# Mutating a minibinder against a ricin B lectin domain-containing protein

The starting design is a 71-residue minibinder built from strands and helices, and prediction finds no reliable way to seat it on its target, a ricin B lectin domain-containing protein from Pleosporales. Every structure and binding outcome here is computed, not measured.

Target sequence: MAHHQPVAPSIVGSETWDICTPSVSSENTTKNALGIEIPQSSIPWPGRTFIIRSHKSGQVITFLDGEVVMDKPGGLGTFRWRCVEEKGWMGFKDPVSAQYLGYHEHGLLFCKAPHHRNNEYICPRMRPEGGWVLLVRHGERLRPLGVFANESENGIKQKIKMMDWSAKEIVWDFIEVQSQE

Starting binder: GDKNYEIKAAEILFKGGKYFLDVKVEEYQGENADPITYKFKIPLTPEEVATKSQEELKEMAEEEFERRYLN

Modelled complex:
């Protein structure tokens, strides 16, 4: 099959997504025999809503108590992200707060911006083996998102930040939130 | 293995609608000498940006450095 992700995924999110709905390919292969979401990714697509899950850990990007952390699915906080597009760049909006994932101080990922602009531009890079690397735009550079343990008083949840070029890539899965029916 | 240089940076740069691998190399000059620094860019296609891992990008940087400066 022509695995043709021809350009950065931002192009997939800009001009072709109005025409190229991935209409059939992702839906029938994402469940296992137990009816549980299997670790296969849908394609991030503007206008649709996703859980963004680390393939290795099973934890999901979650907005909790003013912070973006990795947490177990179904916990407190917001872990459903609406994919959006602006000027050919994807982004991810918390529908509850109407705020966007973006990097802030010390390269940490936060959900504070009320807009989708440069600090909220994300480029999902498709891997041939499945899943995605998430690159954030930092000025003229694209840098991968990664996780790190952050010490906190009452519980250690991993934070998400821009990583340098040498860091081991995190594989992310996009799990589409099923509309009813 | 026994290379006299180290890739200090190999980052994807998006500028002017085009992609580049932005490379910084330091070449060892001996115990009491400062290293020599090289900086250069390698054009990347969108396909390369979409598919190459950081290790593969580092390998590209090493090959191009050797081609340009070491033969």
């Amino acid at each position: 099959m022509a695995h043709h992700q021809p350009v950065a995924p931002s192009i997939v999110g800009s001009e072709t997504w109005d025409i190229c709905t991935p209409s059939v390919s992702s839906e029938n292969t994402t469940k296992n025999a137990l009816g549980i979401e299997i670790p296969q990714s849908s394609i991030p697509w503007p206008g649709r809503t996703f859980i963004i899950r680390s393939h290795k850990s099973g934890q999901v990007i979650t907005f909790l108590d003013g912070e973006v952390v990795m947490d177990k699915p179904g916990g407190l906080g917001t872990f459903r992200w609406r994919c959006v597009e602006e000027k050919g760049w994807m982004g991810f909006k918390d529908p509850v707060s109407a705020q966007y994932l973006g990097y802030h101080e010390h390269g940490l990922l936060f959900c504070k911006a009320p807009h989708h602009r440069n600090n909220e531009y994300i480029c999902p890079r498709m891997r041939p083996e499945g899943g995605w690397v998430l690159l954030v735009r930092h000025g003229e550079r694209l840098r991968p998102l990664g996780v790190f343990a952050n010490e906190s008083e009452n519980g250690i949840k991993q934070k998400i930040k821009m990583m340098d070029w040498s860091a081991k890539e995190i594989v992310w899965d996009f799990i589409e939130v099923q509309s009813q029916e | 293995g026994d290379k006299n240089y180290e890739i200090k940076a190999a980052e994807i740069l998006f500028k002017g609608g085009k992609y580049f691998l932005d490379v910084k190399v330091e070449e060892y000059q001996g115990e009491n000498a400062d290293p020599i620094t090289y900086k250069f860019k390698i054009p990347l296609t969108p396909e390369e940006v979409a598919t190459k891992s950081q290790e593969e990008l580092k390998e590209m940087a090493e090959e191009e450095f050797e081609r340009r400066y070491l033969n």

Each variant is made from the incumbent, the best design so far, and compared with it. Mutations always refer to binder residues.

## Lys15→Glu

Lys15→Glu leaves predicted binding about where it was. The mutation reverses a charge on the first strand, but neither version settles on the target, so there is no dependable partner against which to judge that charge. The starting design remains the incumbent.

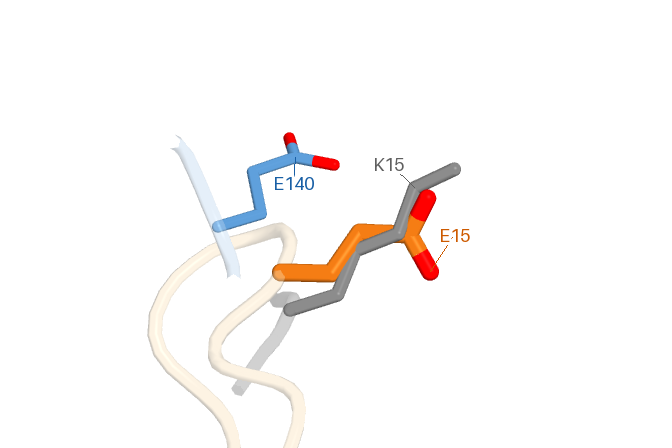
Lys15→Glu is shown with target Glu140, the old side chain in gray, the new one in orange and the target in blue. Here and below, any dashes link polar atoms that lie close in one sampled model; the text follows the consensus of the predictions, so the two can differ.

## Leu13→Glu

The predicted effect of Leu13→Glu is negative. A hydrophobic side chain on the first strand becomes an acid that is generally less suited to strands. With the placement uncertain before and after, no contact explains the decline, and Leu13 stays.

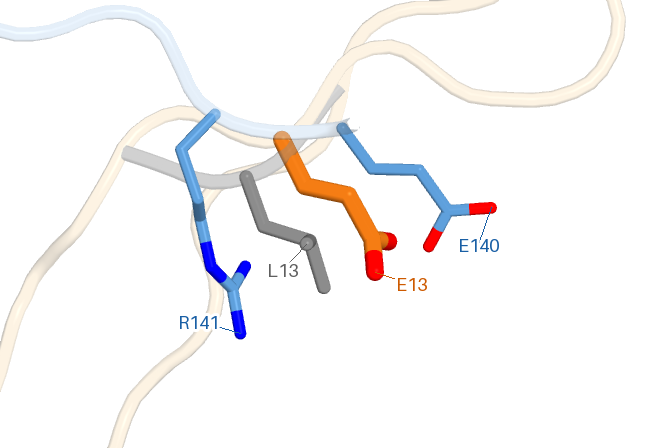
Leu13→Glu appears with target Glu140 and Arg141.

## Phe14→Arg/Lys52→Tyr

Phe14→Arg/Lys52→Tyr is predicted to bind worse. The first strand trades an aromatic ring for a positive charge, while the loop between the helices does the reverse. Without a trustworthy pose, neither mutation can be singled out, and both are dropped.

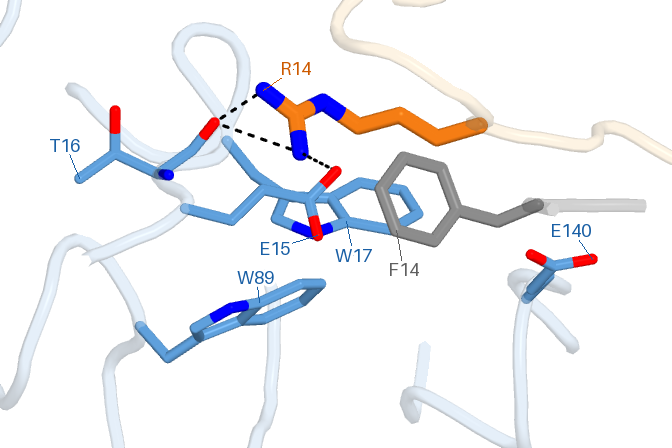
Phe14→Arg is drawn with target residues including Trp17, Trp89 and Glu140.

## Ala50→Tyr/Ser53→Asn

With Ala50→Tyr/Ser53→Asn, the modelled interaction is essentially unchanged. A large ring on the first helix and an amide in the following loop offer new surface and hydrogen-bonding groups, yet the binder still finds no definite site. The incumbent stands.

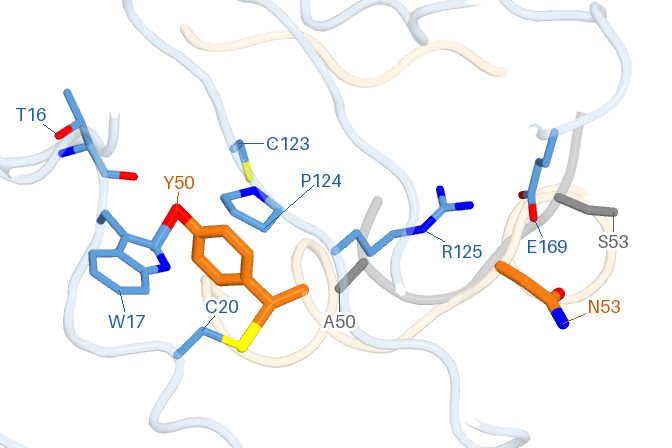
Ala50→Tyr/Ser53→Asn is shown with target residues including Cys123, Pro124, Arg125 and Glu169.

## Ala10→Leu/Tyr19→Gln

Ala10→Leu/Tyr19→Gln is predicted to diminish binding. It adds hydrophobic bulk to the first strand and removes a ring from the second. The complex is too uncertain to show which matters, and neither is kept.

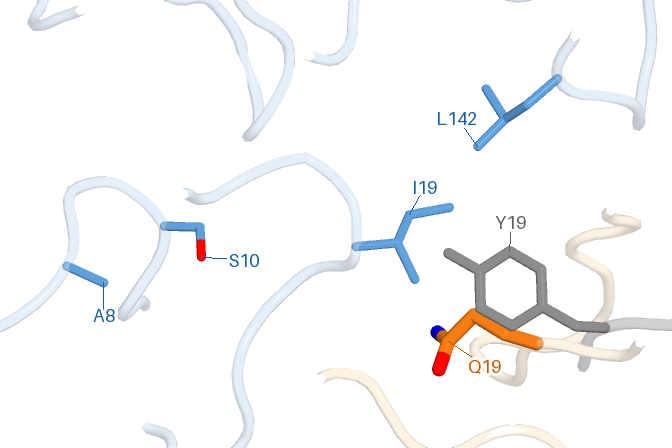
Tyr19→Gln appears with target Ala8, Ser10, Ile19 and Leu142.

## Glu11→Lys/Pro46→Ala

After Glu11→Lys/Pro46→Ala, the modelled interaction gets weaker. One mutation reverses a charge on the first strand, and the other removes a rigid proline from the first helix. No reliable contacts account for the result, and the pair is set aside.

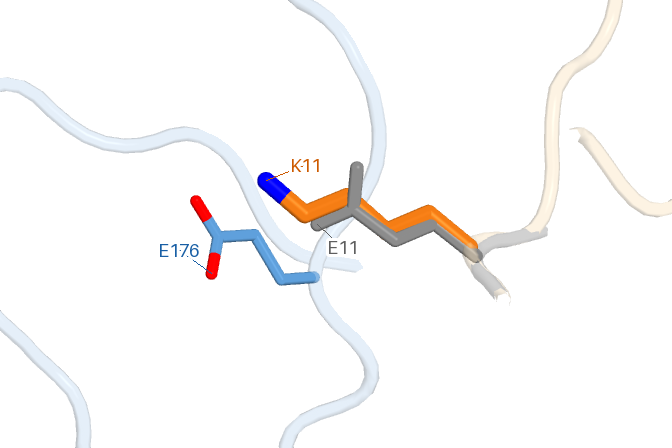
Glu11→Lys is shown with target Glu176, the old binder laid onto the new pose.

## Lys8→Leu/Ser53→Ala

Lys8→Leu/Ser53→Ala is predicted to destabilize the complex. Both mutations remove polar groups, one from the first strand and one from the loop. Docking remains unresolved, leaving the cause open, and the starting design is retained.

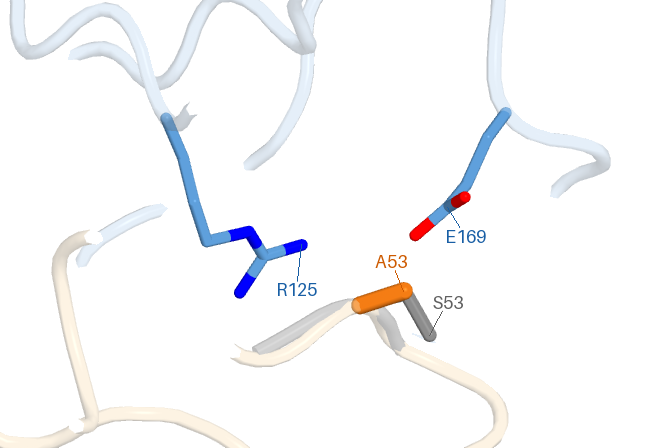
Ser53→Ala is drawn with target Arg125 and Glu169, the old binder superimposed on the new pose.

## Ala50→Val/Ser53→Tyr

For Ala50→Val/Ser53→Tyr, the predicted effect is negative. Valine suits a helix less well than alanine, and tyrosine makes the loop bulkier, but with no settled interface these are only possible causes. Neither mutation goes forward.

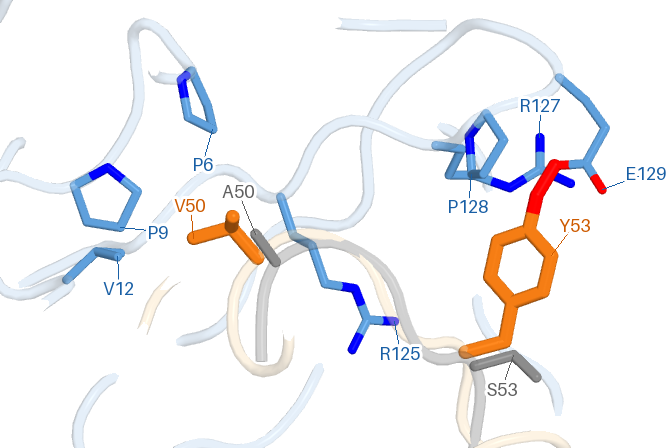
Ala50→Val/Ser53→Tyr appears with target residues including Pro9, Arg125, Arg127 and Glu129.

## Ile12→Thr/Ala50→Arg

Ile12→Thr/Ala50→Arg is predicted to boost binding greatly, and the variant becomes the incumbent. The binder now takes up a well-defined position. On its first strand, Thr12 rests against target Leu142, and their backbones share a hydrogen bond. On its first helix, Arg50 makes a backbone-to-backbone hydrogen bond with target Met126.

Threonine keeps isoleucine's strand-friendly branching in a smaller, more polar form, which may let the binder's strand approach the target's. Main-chain bonds do not require these particular side chains, however, and because the mutations arrive together, neither can claim the gain alone.

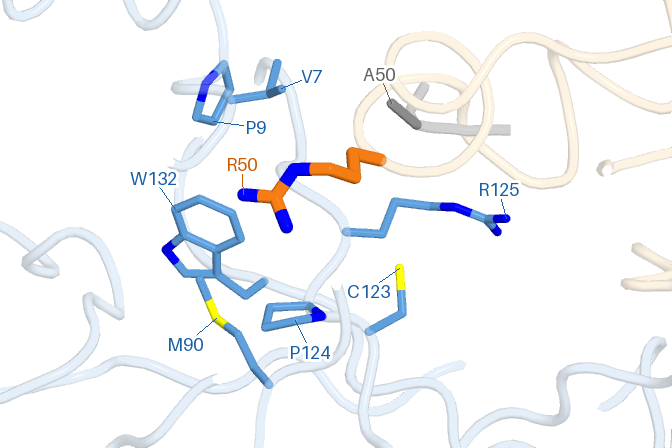
Ala50→Arg is shown with target residues including Cys123, Pro124, Arg125 and Trp132.

## Phe14→Leu

Phe14→Leu makes the modelled interaction far weaker. In the incumbent, this first-strand phenylalanine lies against target Trp89 and Arg137 while its backbone pairs with that of target Glu140. With leucine, the defined pose disappears. A flat aromatic ring fits well against tryptophan and arginine, so hydrophobicity alone is probably insufficient here. Phe14 stays.

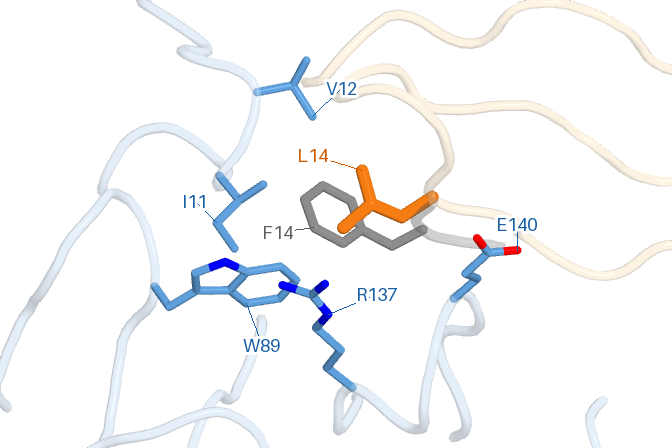
Phe14→Leu appears with target residues including Trp89, Arg137 and Glu140.

## Glu11→Asp/Phe14→Met

Glu11→Asp/Phe14→Met is predicted to bind far worse and is discarded. The incumbent's Glu11 forms salt bridges with target Arg141 and Arg143 and leans on target Arg141 and Trp165, whereas the variant cannot be placed reliably. Given the leucine result, losing the ring at binder position 14 is the likelier cause, although this pair cannot clear the shorter acid.

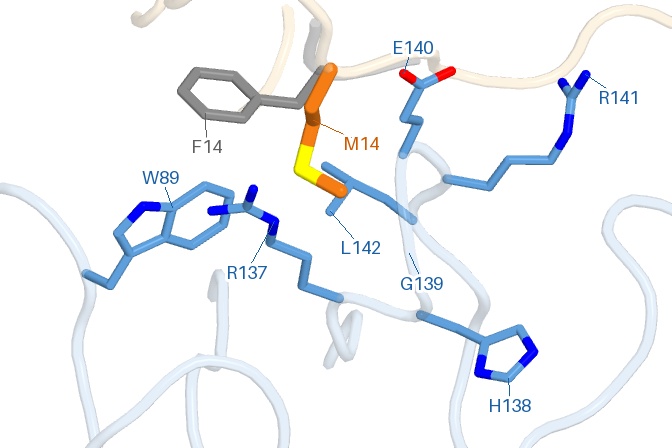
Phe14→Met is drawn with target residues including Trp89, Arg137 and Glu140, the variant laid onto the earlier design's pose.

## Ala10→Ile

Ala10→Ile is predicted to diminish binding. On the first strand, alanine only grazes target Trp165, while isoleucine makes fuller contact, and binder Thr12 gains a hydrogen bond to target Arg125. These additions do not explain the decline, a reminder that more contact need not mean a better design. Ala10 is kept.

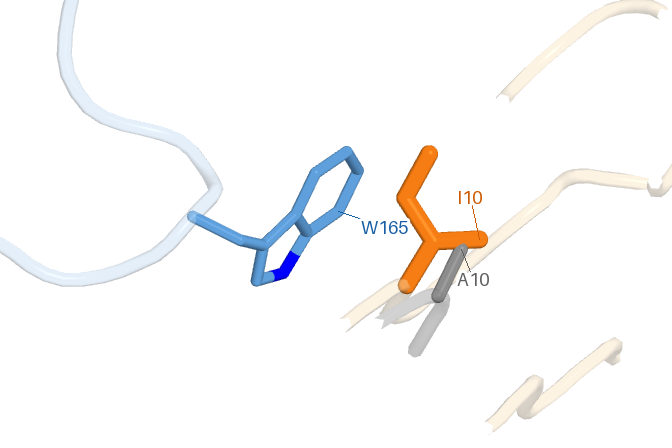
Ala10→Ile is shown with target Trp165.

## Leu13→Ala

The predicted effect of Leu13→Ala is roughly neutral. Leucine lies across target Glu140 and Arg141, and alanine reaches only the arginine. Elsewhere, binder Thr12 gains a hydrogen bond to target Arg125, and binder Tyr19 and Asp22 settle against target Leu142 and Arg141, respectively. These may offset the lost contact, or the leucine may simply contribute little. The incumbent is unchanged.

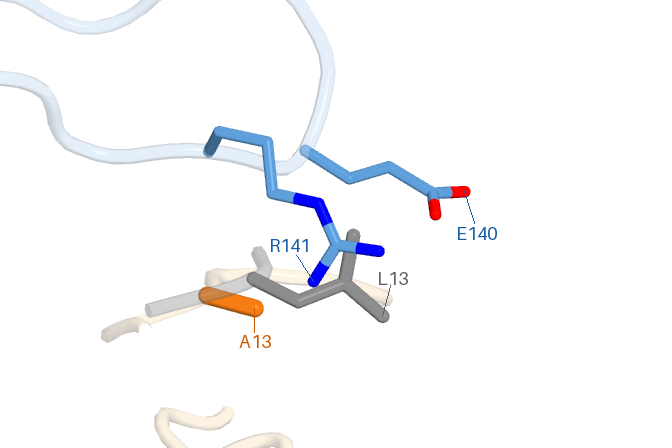
Leu13→Ala appears with target Glu140 and Arg141.

## Val49→Tyr

Val49→Tyr is predicted to destabilize the complex severely. Valine, on the first helix, hydrogen-bonds through its backbone to target Arg125, and with tyrosine the binder loses its clear placement. Tyrosine has the same backbone groups, so its bulk may be obstructing the approach or disturbing the binder's own fold. Val49 remains.

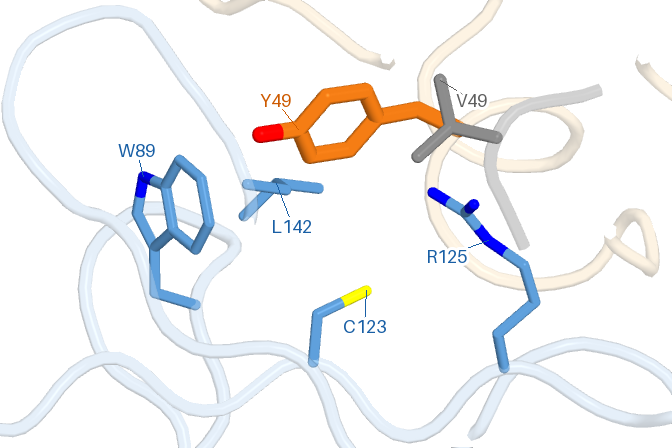
Val49→Tyr is drawn with target Trp89, Cys123, Arg125 and Leu142.

## Ala10→Tyr/Glu11→Lys

With Ala10→Tyr/Glu11→Lys, the modelled interaction gets much weaker, and no dependable pose survives. Lysine puts a positive charge where glutamate paired with target Arg141 and Arg143, plausibly turning attraction into repulsion. Tyrosine adds bulk beside target Trp165, where isoleucine was already unfavorable. Either or both could be responsible, and both are rejected.

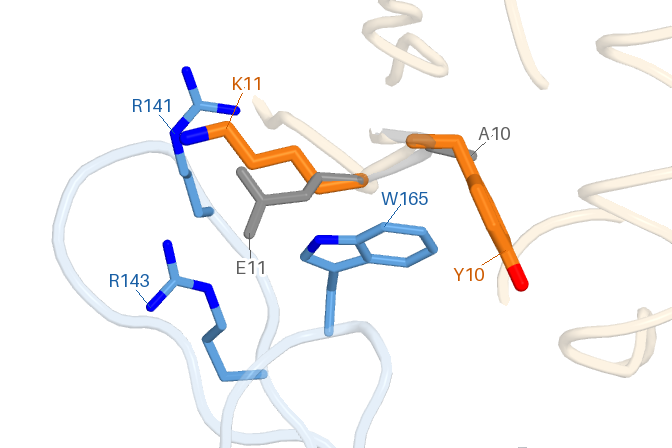
Ala10→Tyr/Glu11→Lys is shown with target Arg141, Arg143 and Trp165, the variant superimposed on the earlier design's pose.

## Glu11→Asp/Leu13→Met

Glu11→Asp/Leu13→Met is predicted to bind better and takes over as the incumbent. Aspartate keeps the salt bridges to target Arg141 and Arg143 but gives up glutamate's packing against target Arg141 and Trp165. Methionine, like leucine, lies across target Glu140 and Arg141.

The pose also shifts. Binder Ile7 now meets target Trp165, the backbone of binder Lys8 hydrogen-bonds to that same tryptophan, and binder Tyr19 reaches target Leu142, while binder Asp22 loses its salt bridge to target Arg141. A shorter acid and a more flexible neighbor may together permit a better seating, though their shares cannot be separated. The result also strengthens the suspicion that Phe14→Met caused the earlier setback involving aspartate.

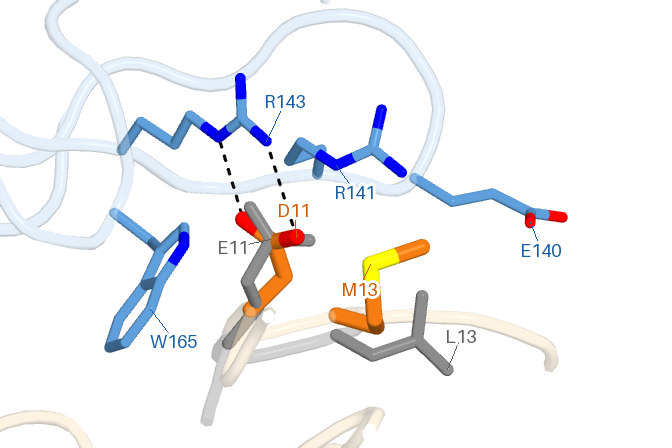
Glu11→Asp/Leu13→Met appears with target Glu140, Arg141, Arg143 and Trp165.

## Tyr19→Phe

Tyr19→Phe is predicted to stabilize the complex and is carried forward. On the second strand, both rings sit against target Trp89 and Leu142, and the only chemical difference is the hydroxyl. Removing it plausibly suits these hydrophobic neighbors, since a polar group is costly to shield from water without a partner. Binder Asp11 also gains packing against target Arg141.

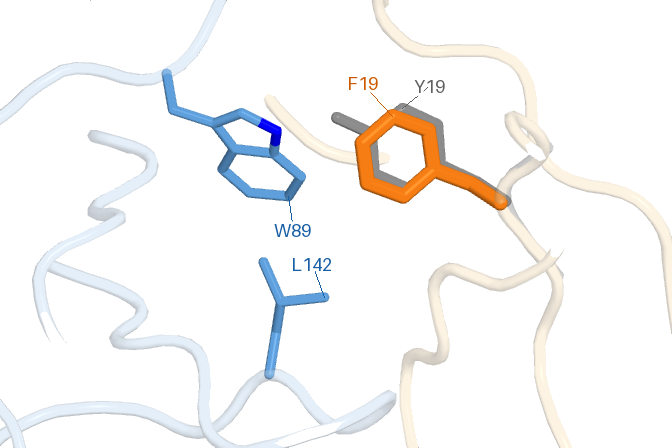
Tyr19→Phe is drawn with target Trp89 and Leu142.

## Glu11→Asp/Ile12→Thr/Leu13→Met/Tyr19→Phe/Ala50→Arg

The best design overall carries these five mutations. It is predicted to bind far better than the start, with a confidently modelled interface.

Final binder: GDKNYEIKAADTMFKGGKFFLDVKVEEYQGENADPITYKFKIPLTPEEVRTKSQEELKEMAEEEFERRYLN

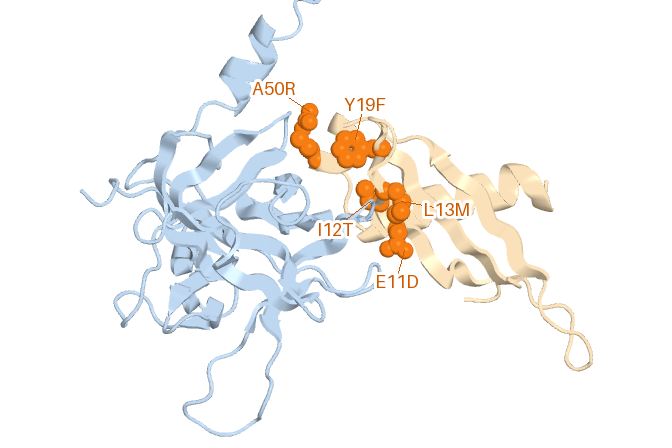
The whole final complex shows the target in pale blue and the binder in pale orange, with side chains that differ from the start as orange spheres.

## What this target wants from a binder

The predictions favor a first strand that pairs with the target's backbone, through binder Thr12 at target Leu142 and binder Phe14 at target Glu140. Along it, they favor complementary charges: an acid at position 11, here aspartate, for target Arg141 and Arg143. Binder Lys15 likewise forms a salt bridge with target Glu140, though its value is untested in this pose. Position 13 appears tolerant, accommodating leucine, alanine or methionine.

Around target Trp89, the preference is for phenylalanine at binder positions 14 and 19. Target Trp165 is met by binder Ile7, the backbone of Lys8 and a small Ala10. A second patch relies largely on main-chain bonds, from binder Val49 and Lys52 to target Arg125 and from binder Arg50 to target Met126, while polar Gln54 on the binder's second helix links to target Arg125, Trp165 and Glu169. Binder Thr12 and Arg50 are best kept as a pair, since their contributions are not separated.

In the binder, the predictions argue against replacing the ring at position 14, enlarging positions 10 or 49 and, more tentatively, placing a positive charge at position 11.